# Side-chain substitutions in a minibinder against a viral nucleotide triphosphate hydrolase

The target was a nucleotide triphosphate hydrolase from Jamesmcgillvirus. Its binding site was largely helical, with many nonpolar side chains and a few polar or charged ones.

Target sequence: MISLNHLNKKRLIGFHGPYGSGKDTLSTRLAGIINATVDRVAAPLYQMAAAIDPTFRPDMPHSAKNGYVLGNSALGTRRAFLEKAGTDFARDMINPDFWIILQDMRWKASMRSMIIADIRPKNEQDWLLRNGGILFHLKPGWDNQTNETGHRISSPLSIQNPEQEFEIPLVWNDIQGAMKIIQDRLGLS

The binder was an 87-residue minibinder that met this site with two helices.

Starting sequence: SEEIEDQLRKTQKLLAKVQKELVKAQGELRAVREAFGNKVDEDDESGMTPEEKAAKAKADELKAKVLTAKVFIAFFKNMIAIIKANQ

The two are predicted to dock like this:
Amino acid sequence: MISLNHLNKKRLIGFHGPYGSGKDTLSTRLAGIINATVDRVAAPLYQMAAAIDPTFRPDMPHSAKNGYVLGNSALGTRRAFLEKAGTDFARDMINPDFWIILQDMRWKASMRSMIIADIRPKNEQDWLLRNGGILFHLKPGWDNQTNETGHRISSPLSIQNPEQEFEIPLVWNDIQGAMKIIQDRLGLS
Amino acid sequence: SEEIEDQLRKTQKLLAKVQKELVKAQGELRAVREAFGNKVDEDDESGMTPEEKAAKAKADELKAKVLTAKVFIAFFKNMIAIIKANQ
């Protein structure tokens, strides 16, 4: 009788770090190694918005976010639309965990490992950890603490469970070094 | 689950609320247009009386409300469809 211990279990992995820390690059690289999908908690917000104005996408530049919805100043900026739809309506008027509930549905339905490329608030951290996920806290050795508009990002999350959460020191232009540490932590080396 | 169903119900209530707001704003805009004619749709305000300028400002506000409501109605319909597809 063949042991069932060899059955692979899908993995849930998240990246948390400041703007410009390489979350997207590391997510894409790791996804190729472990045959995972890359997802974002806000992906449905952008999908819904893109049906209205095709400029909306999760990786859109800040200059596009500062532009007007459908090029019409009466509709306000795309940034203001995302905040009104995603926070004012969804989080504040429906459920503080609105987007996390949708993320949970995608995770539970997934047949593949999943990487959440941009874990940001504490309730996303909590969701990831309670689902047995591993969270990598990216720590750049260079100054990247301002966004495109020059504003500093909010304080990083604290490690809550050191068995599931690991700091990854980043060396400028050394993606392979970071990937080695990540793979070692996942037992993939 | 109960959370997903509650989320769906609250989203449907918001959709209905914004649909009512759309109908109201459209009615108010129609009333302004009936009272002041096509002047409220012109970009050039030179030659307008103070009353006509105030009506144009109100019409511009209502046009923005109508367009914003239409955008959010489309948004909430998409949200409902996504919630239902993942149940």
């Amino acid at each position: 009788m063949i042991s069932l211990n060899h059955l692979n279990k899908k993995r849930l992995i998240g990246f948390h770090g400041p703007y410009g820390s390489g979350k997207d690059t590391l997510s894409t690289r790791l996804a190729g190694i472990i045959n995972a999908t890359v997802d974002r908690v806000a992906a449905p917000l952008y999908q819904m918005a893109a049906a209205i104005d095709p400029t909306f996408r999760p990786d859109m530049p800040h200059s596009a976010k500062n532009g007007y919805v459908l090029g019409n100043s009466a509709l306000g900026t795309r940034r203001a639309f995302l905040e009104k739809a995603g926070t004012d309506f969804a989080r504040d008027m429906i459920n503080p965990d609105f987007w996390i509930i949708l993320q949970d549905m995608r995770w539970k339905a997934s047949m593949r490992s999943m990487i959440i490329a941009d874990i940001r608030p504490k309730n996303e951290q909590d969701w990831l950890l309670r689902n047995g996920g591993i969270l990598f806290h990216l720590k750049p050795g260079w100054d990247n603490q301002t966004n495109e508009t020059g504003h500093r990002i909010s304080s990083p999350l604290s490690i809550q469970n050191p068995e599931q959460e690991f700091e990854i020191p980043l060396v400028w232009n050394d993606i392979q070094g970071a990937m080695k540490i990540i793979q070692d932590r996942l037992g993939l080396s | 689950s109960e959370e997903i169903e509650d989320q769906l119900r609250k989203t449907q209530k918001l959709l209905a609320k914004v649909q009512k707001e759309l109908v109201k704003a459209q009615g108010e805009l129609r009333a302004v247009r009936e009272a002041f004619g096509n002047k409220v749709d012109e970009d050039d305000e030179s030659g307008m009386t103070p009353e006509e300028k105030a009506a144009k400002a109100k019409a511009d506000e209502l046009k923005a409300k109508v367009l914003t409501a239409k955008v959010f109605i489309a948004f909430f319909k998409n949200m409902i469809a996504i919630i239902k597809a993942n149940q």

Nothing here was measured: the structures were predicted, and each effect on binding was judged from a computed assessment of the interface. Every round modified the parent sequence, meaning the best design so far, and a variant replaced it only by ranking higher.

## Round 1: Asn78Tyr

Asn78, in binder helix 2, lay against target Met48. Its replacement by tyrosine was predicted to be deleterious. The variant could not be placed reliably on the target, so a poor fit of the larger ring was only a possible explanation.

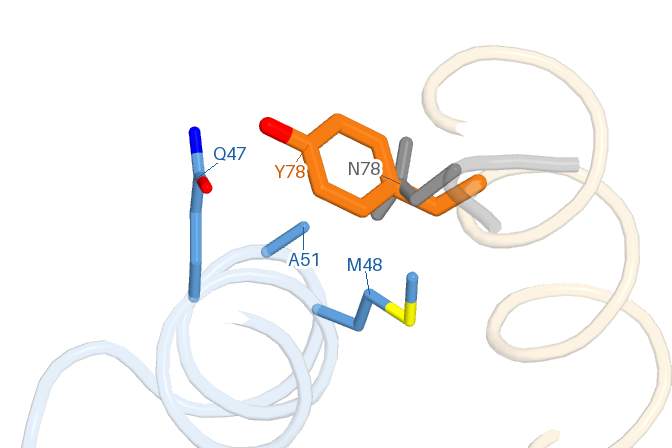
Asn78Tyr near target Gln47, Met48 and Ala51, with the old side chain gray, the new one orange and target residues blue. Only one of the repeated predictions is pictured each time, with dashes for its possible hydrogen bonds; the text goes by what most predictions agree on, which may be fewer bonds.

## Round 2: Leu14Ile+Leu67His

Binder Leu14, in helix 1, touched target Met93 and Ile94, while Leu67, in helix 2, touched target Leu75. The pair came out behind in the prediction. No dependable binding geometry emerged, and neither substitution could be blamed individually.

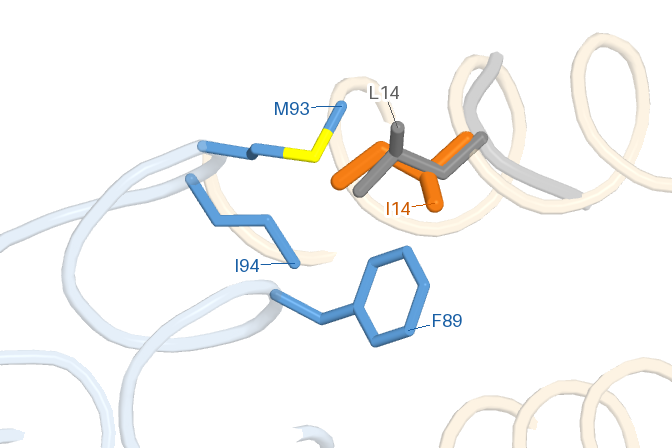
Leu14Ile beside target Phe89, Met93 and Ile94.

## Round 3: Phe76Arg

Phe76, in binder helix 2, rested on target Phe89. Arginine was computed to be strongly unfavorable. Its contacts were uncertain, but exchanging a ring for a flexible, charged chain probably sacrificed aromatic packing.

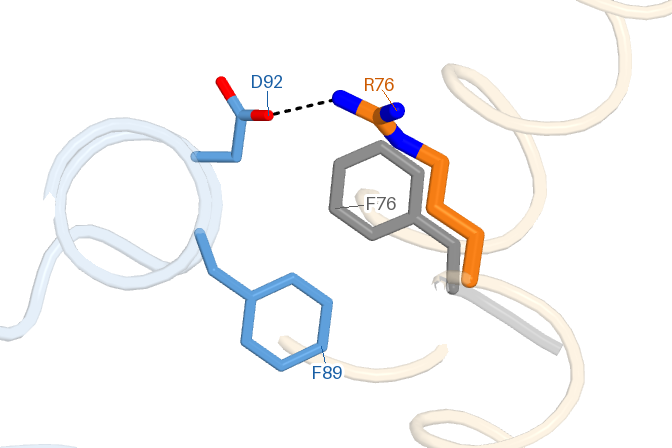
Phe76Arg with target Phe89 and Asp92.

## Round 4: Gln7Lys

Gln7, in binder helix 1, contacted target Phe98 and Ile101. The predicted effect of lysine was strongly negative. The complex was not modelled with confidence, although a charge may have been poorly tolerated beside these nonpolar groups.

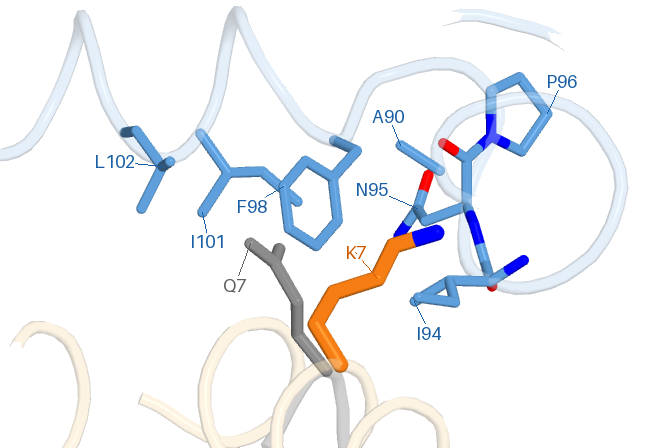
Gln7Lys, overlaid on the earlier design's pose, near target Ile94, Asn95, Phe98 and Ile101.

## Round 5: Leu67Glu

Binder Leu67 made a nonpolar contact with target Leu75. Glutamate was predicted to be beneficial and entered the parent sequence. It only grazed target Leu75, so added packing did not explain the gain. The position may have been exposed enough to suit a charged, well-solvated residue.

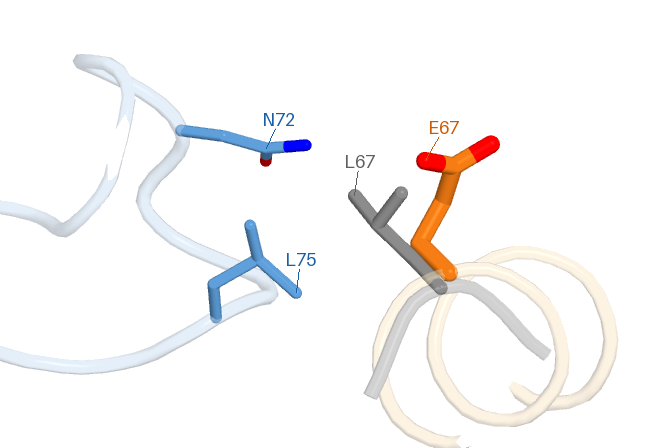
Leu67Glu beside target Asn72 and Leu75.

## Round 6: Phe72Ser

Phe72, in binder helix 2, sat among target Phe81, Lys84, Ala85 and Phe89. The serine variant was far inferior by the score. Serine kept no consistent contact with the target, suggesting that the ring's packing had been lost without compensation.

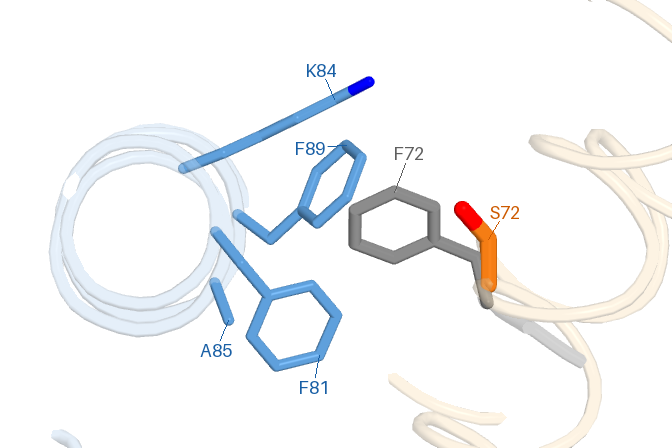
Phe72Ser with target Phe81, Lys84, Ala85 and Phe89.

## Round 7: Phe75Val

Phe75, in binder helix 2, nestled against target Leu45, Met48, Ile52, Phe81 and Ala85. Valine was computed to be unfavorable. It no longer reached target Leu45 or Ala85, and binder Phe72 also lost touch with the latter. Binder Ile4, Thr11 and Ile82 gained contacts with target Ile101, Ile94 and Pro44, respectively, but these apparently could not offset an underfilled pocket.

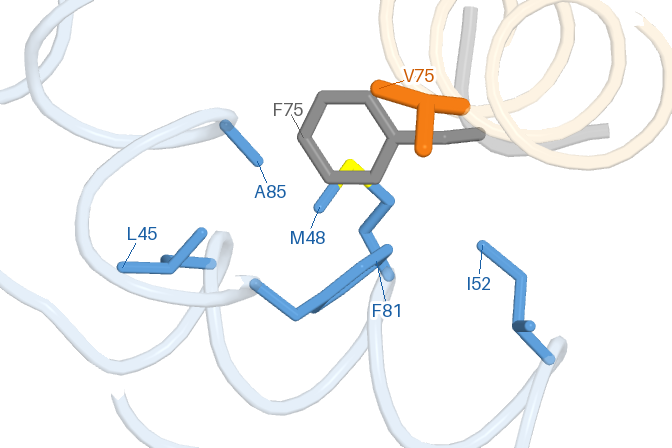
Phe75Val among target Leu45, Met48, Ile52, Phe81 and Ala85.

## Round 8: Leu14Tyr

Binder Leu14 leaned on target Met93 and Ile94. With tyrosine there, the design came out behind in the prediction. The ring kept target Met93 but exchanged Ile94 for Phe89, perhaps fitting this patch less snugly than the aliphatic leucine.

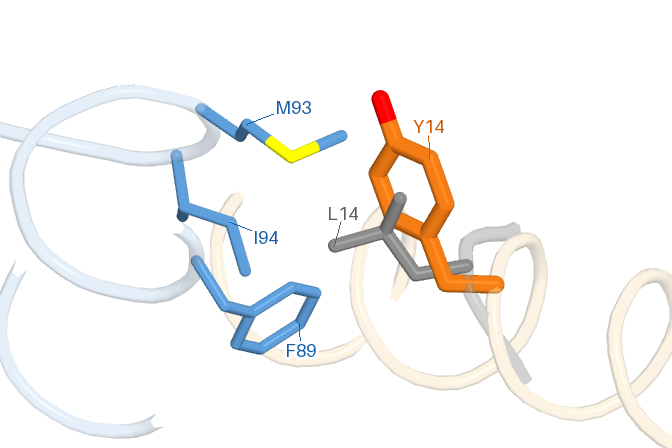
Leu14Tyr near target Phe89, Met93 and Ile94.

## Round 9: Met79Phe

Met79, in binder helix 2, touched target Met48 and Phe98. Phenylalanine was predicted to be highly deleterious. It retained both partners and added target Leu102, so the contacts alone did not explain the result. A rigid ring may have fitted poorly where methionine could bend.

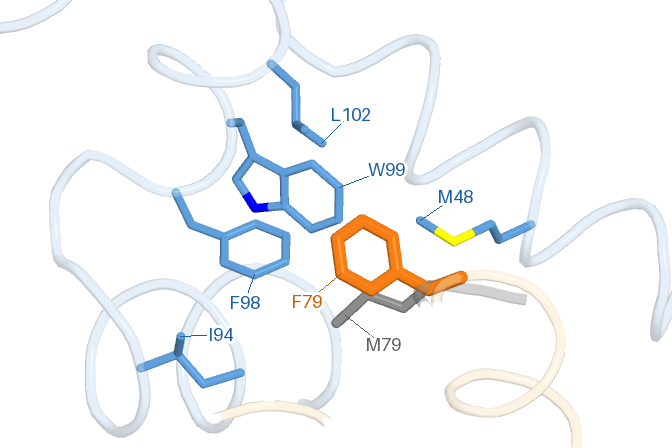
Met79Phe with target Met48, Phe98 and Leu102.

## Round 10: Glu3Ile+Lys10Tyr

In binder helix 1, Glu3 touched target Ile101, while Lys10 lay against target Ile94 and hydrogen-bonded to its backbone. The predicted effect of the pair was strongly negative. The binder's placement became uncertain. Loss of the hydrogen bond may have contributed, but the substitutions were not tested separately.

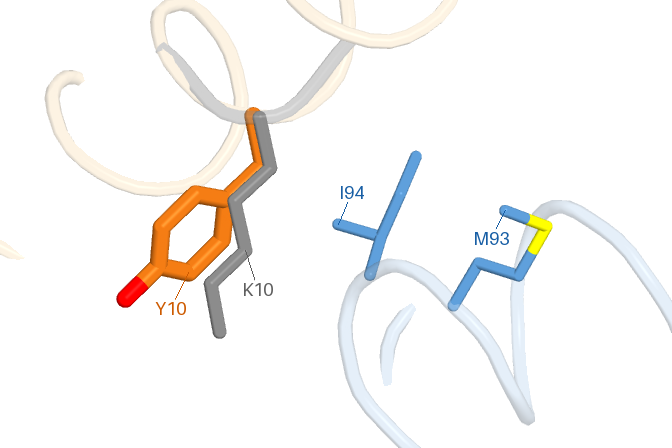
Lys10Tyr beside target Met93 and Ile94.

## Round 11: Ala74Leu+Phe76Gln

In binder helix 2, Ala74 contacted target Ile52, and Phe76 contacted target Phe89. This variant came out far behind in the prediction. Leu74 kept its partner, whereas Gln76 scarcely reached target Phe89, and binder Leu14 traded target Ile94 for Phe89. Lost aromatic packing was a plausible cause, as in round 3, though an effect of Leu74 could not be excluded.

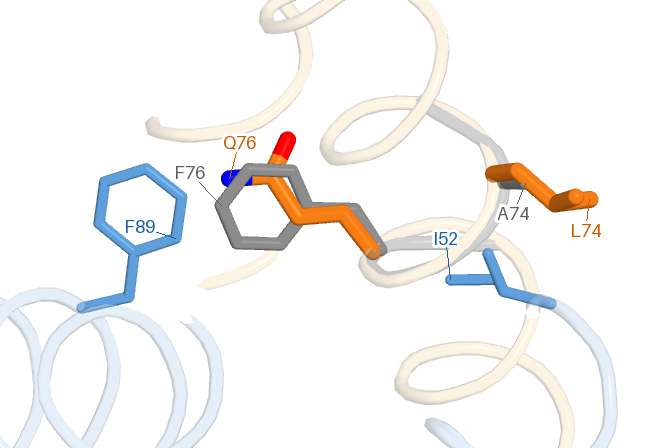
Ala74Leu+Phe76Gln with target Ile52 and Phe89.

## Round 12: Phe72Asp

Binder Phe72 still lay against target Phe81, Lys84, Ala85 and Phe89. Aspartate was computed to be favorable and joined Glu67 in the parent sequence. It formed a salt bridge with target Lys84 and touched target Phe89, which binder Phe75 now also reached. The ion pair probably compensated for the missing ring in a way that neutral serine could not.

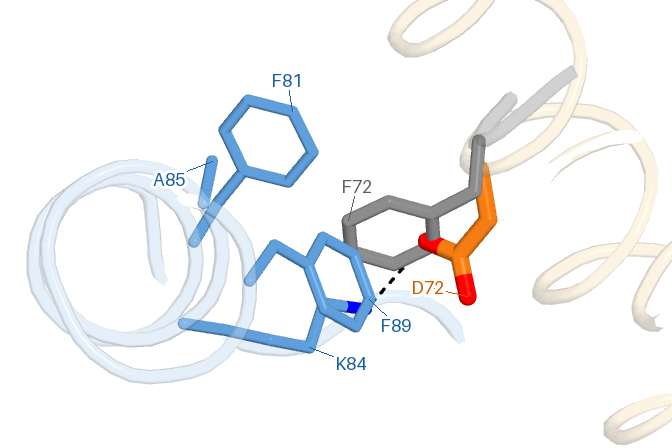
Phe72Asp among target Phe81, Lys84, Ala85 and Phe89.

## Round 13: Asp72Glu

Binder Asp72 paired with target Lys84 and touched target Phe89. Glutamate, longer by one methylene group, was far inferior by the score. Both interactions persisted, although binder Phe75 lost contact with target Phe89. Charge alone thus seemed insufficient: the longer chain may have disturbed the local geometry, but the contacts did not account for so large a penalty.

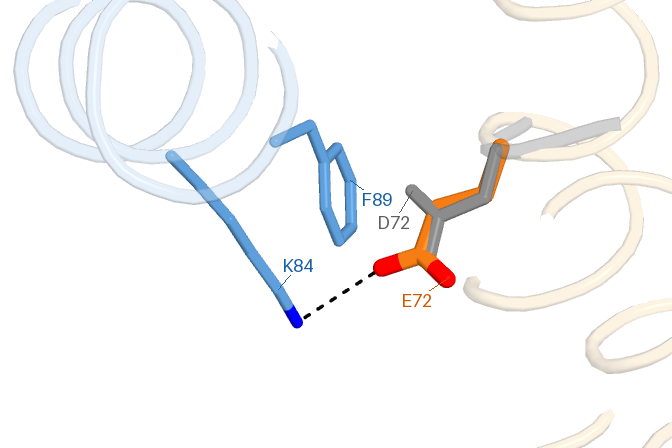
Asp72Glu beside target Lys84 and Phe89.

## Round 14: Phe76Tyr

Binder Phe76 met the ring of target Phe89. Tyrosine, which added a hydroxyl group, was predicted to be strongly deleterious. It preserved that contact, while binder Phe75 lost its own with target Phe89. The hydroxyl may have been costly to bury or may have shifted the neighboring rings.

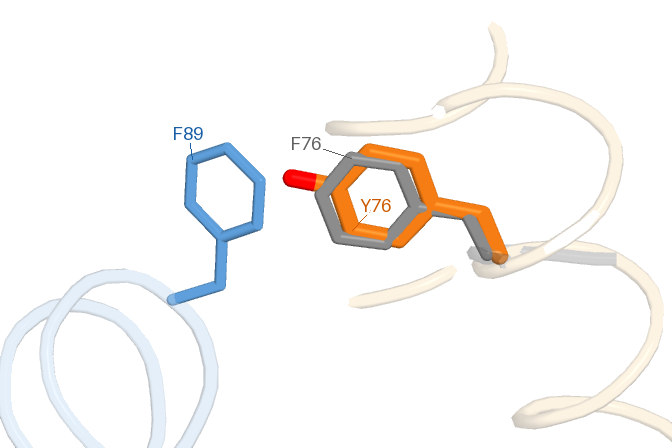
Phe76Tyr with target Phe89.

## Round 15: Thr11Ser+Phe75Tyr

Thr11, in binder helix 1, lightly brushed target Ile94 and Phe98. Binder Phe75 was surrounded by target Leu45, Met48, Ile52, Phe81, Ala85 and Phe89. Together the substitutions were computed to be highly unfavorable, and no reliable complex was obtained. A hydroxyl in that nonpolar pocket was a plausible liability, but its effect was not isolated.

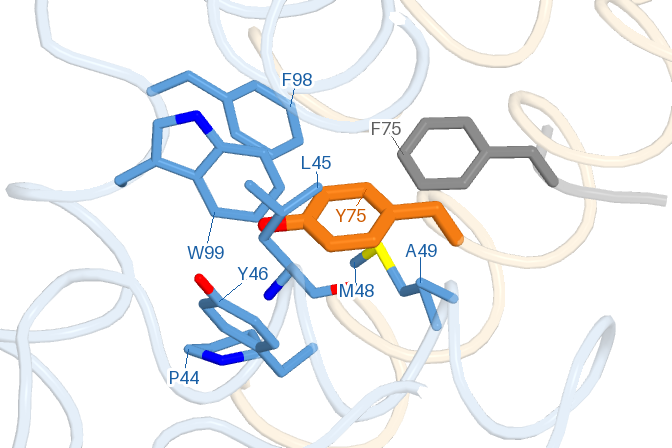
Phe75Tyr, overlaid on the earlier design's pose, near target Leu45, Met48, Phe98 and Trp99.

## Round 16: Ile83Val

Ile83, in binder helix 2, rested against target Phe98. Valine came out far behind in the prediction. It touched the same residue, leaving the large effect unexplained, although the smaller side chain may have packed more loosely.

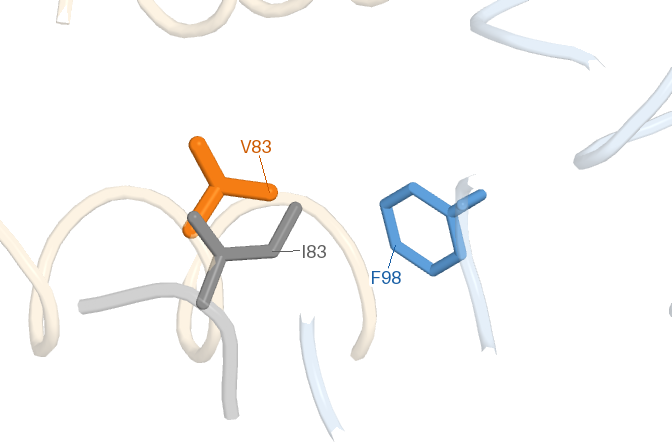
Ile83Val beside target Phe98.

## Round 17: Gln7Met+Ile82Tyr

In the parent sequence, binder Gln7 touched target Ile94, Phe98 and Ile101, and Ile82, in binder helix 2, touched target Gln47 and Met48. The predicted effect was positive, and both substitutions were kept.

Each position retained its partners. Binder Met7 added target Asn95, to which binder Glu3 now hydrogen-bonded. Binder Tyr82 reached target Pro44 and Leu102 and hydrogen-bonded to target Arg106. Broader packing and the new hydrogen bonds probably helped, but neither substitution could be credited alone. Binder Phe75 lost contact with target Phe89 here too, suggesting that this loss did not by itself explain rounds 13 and 14.

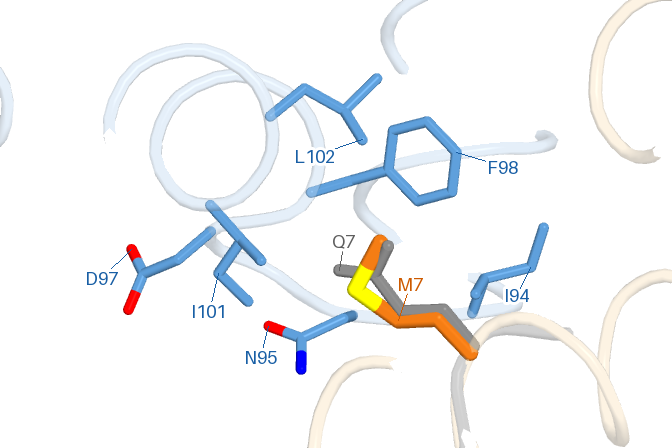
Gln7Met with target Ile94, Asn95, Phe98 and Ile101.

## Gln7Met+Leu67Glu+Phe72Asp+Ile82Tyr

The best design overall carried these four substitutions. It was far superior to the starting design by the score, and its interface was predicted with confidence.

Final sequence: SEEIEDMLRKTQKLLAKVQKELVKAQGELRAVREAFGNKVDEDDESGMTPEEKAAKAKADELKAKVETAKVDIAFFKNMIAYIKANQ

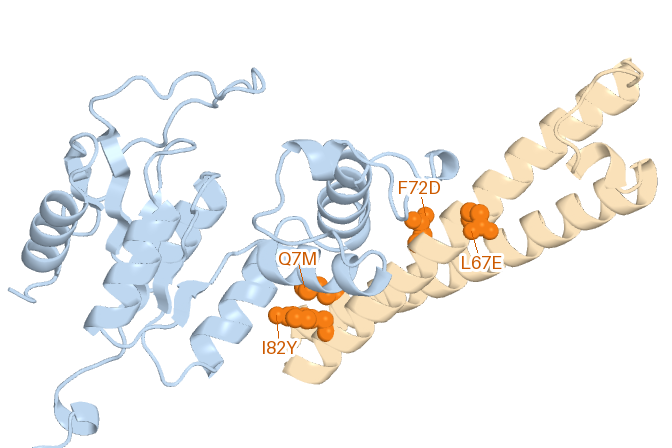
The final complex, with the target pale blue, the binder pale orange and side chains differing from the start as orange spheres.

## What the predictions favored

The predictions favored a closely fitted nonpolar core on binder helix 2. Phe75 occupied the pocket around target Met48, Ile52 and Phe81, and binder Phe76 met target Phe89. The binder's flexible Met79 and branched Ile83 lay against target Phe98. From binder helix 1, Leu14 covered target Met93 and Ile94, supported by Lys10 and Thr11.

Around this core, the preferred binder residues were a short acidic aspartate at 72, facing target Lys84, and glutamate rather than leucine at 67. Methionine at 7 and tyrosine at 82 were favored as a pair, with the tyrosine offering both packing and a hydrogen bond to target Arg106.

In the binder, the predictions argued against shrinking 75 or 83 to valine, placing polar groups at 76, and introducing lysine at 7, tyrosine at 14 or 78, or phenylalanine at 79. Neither serine nor glutamate suited position 72. Even conservative substitutions could carry large predicted penalties, so side-chain length and shape appeared to matter as much as chemical class.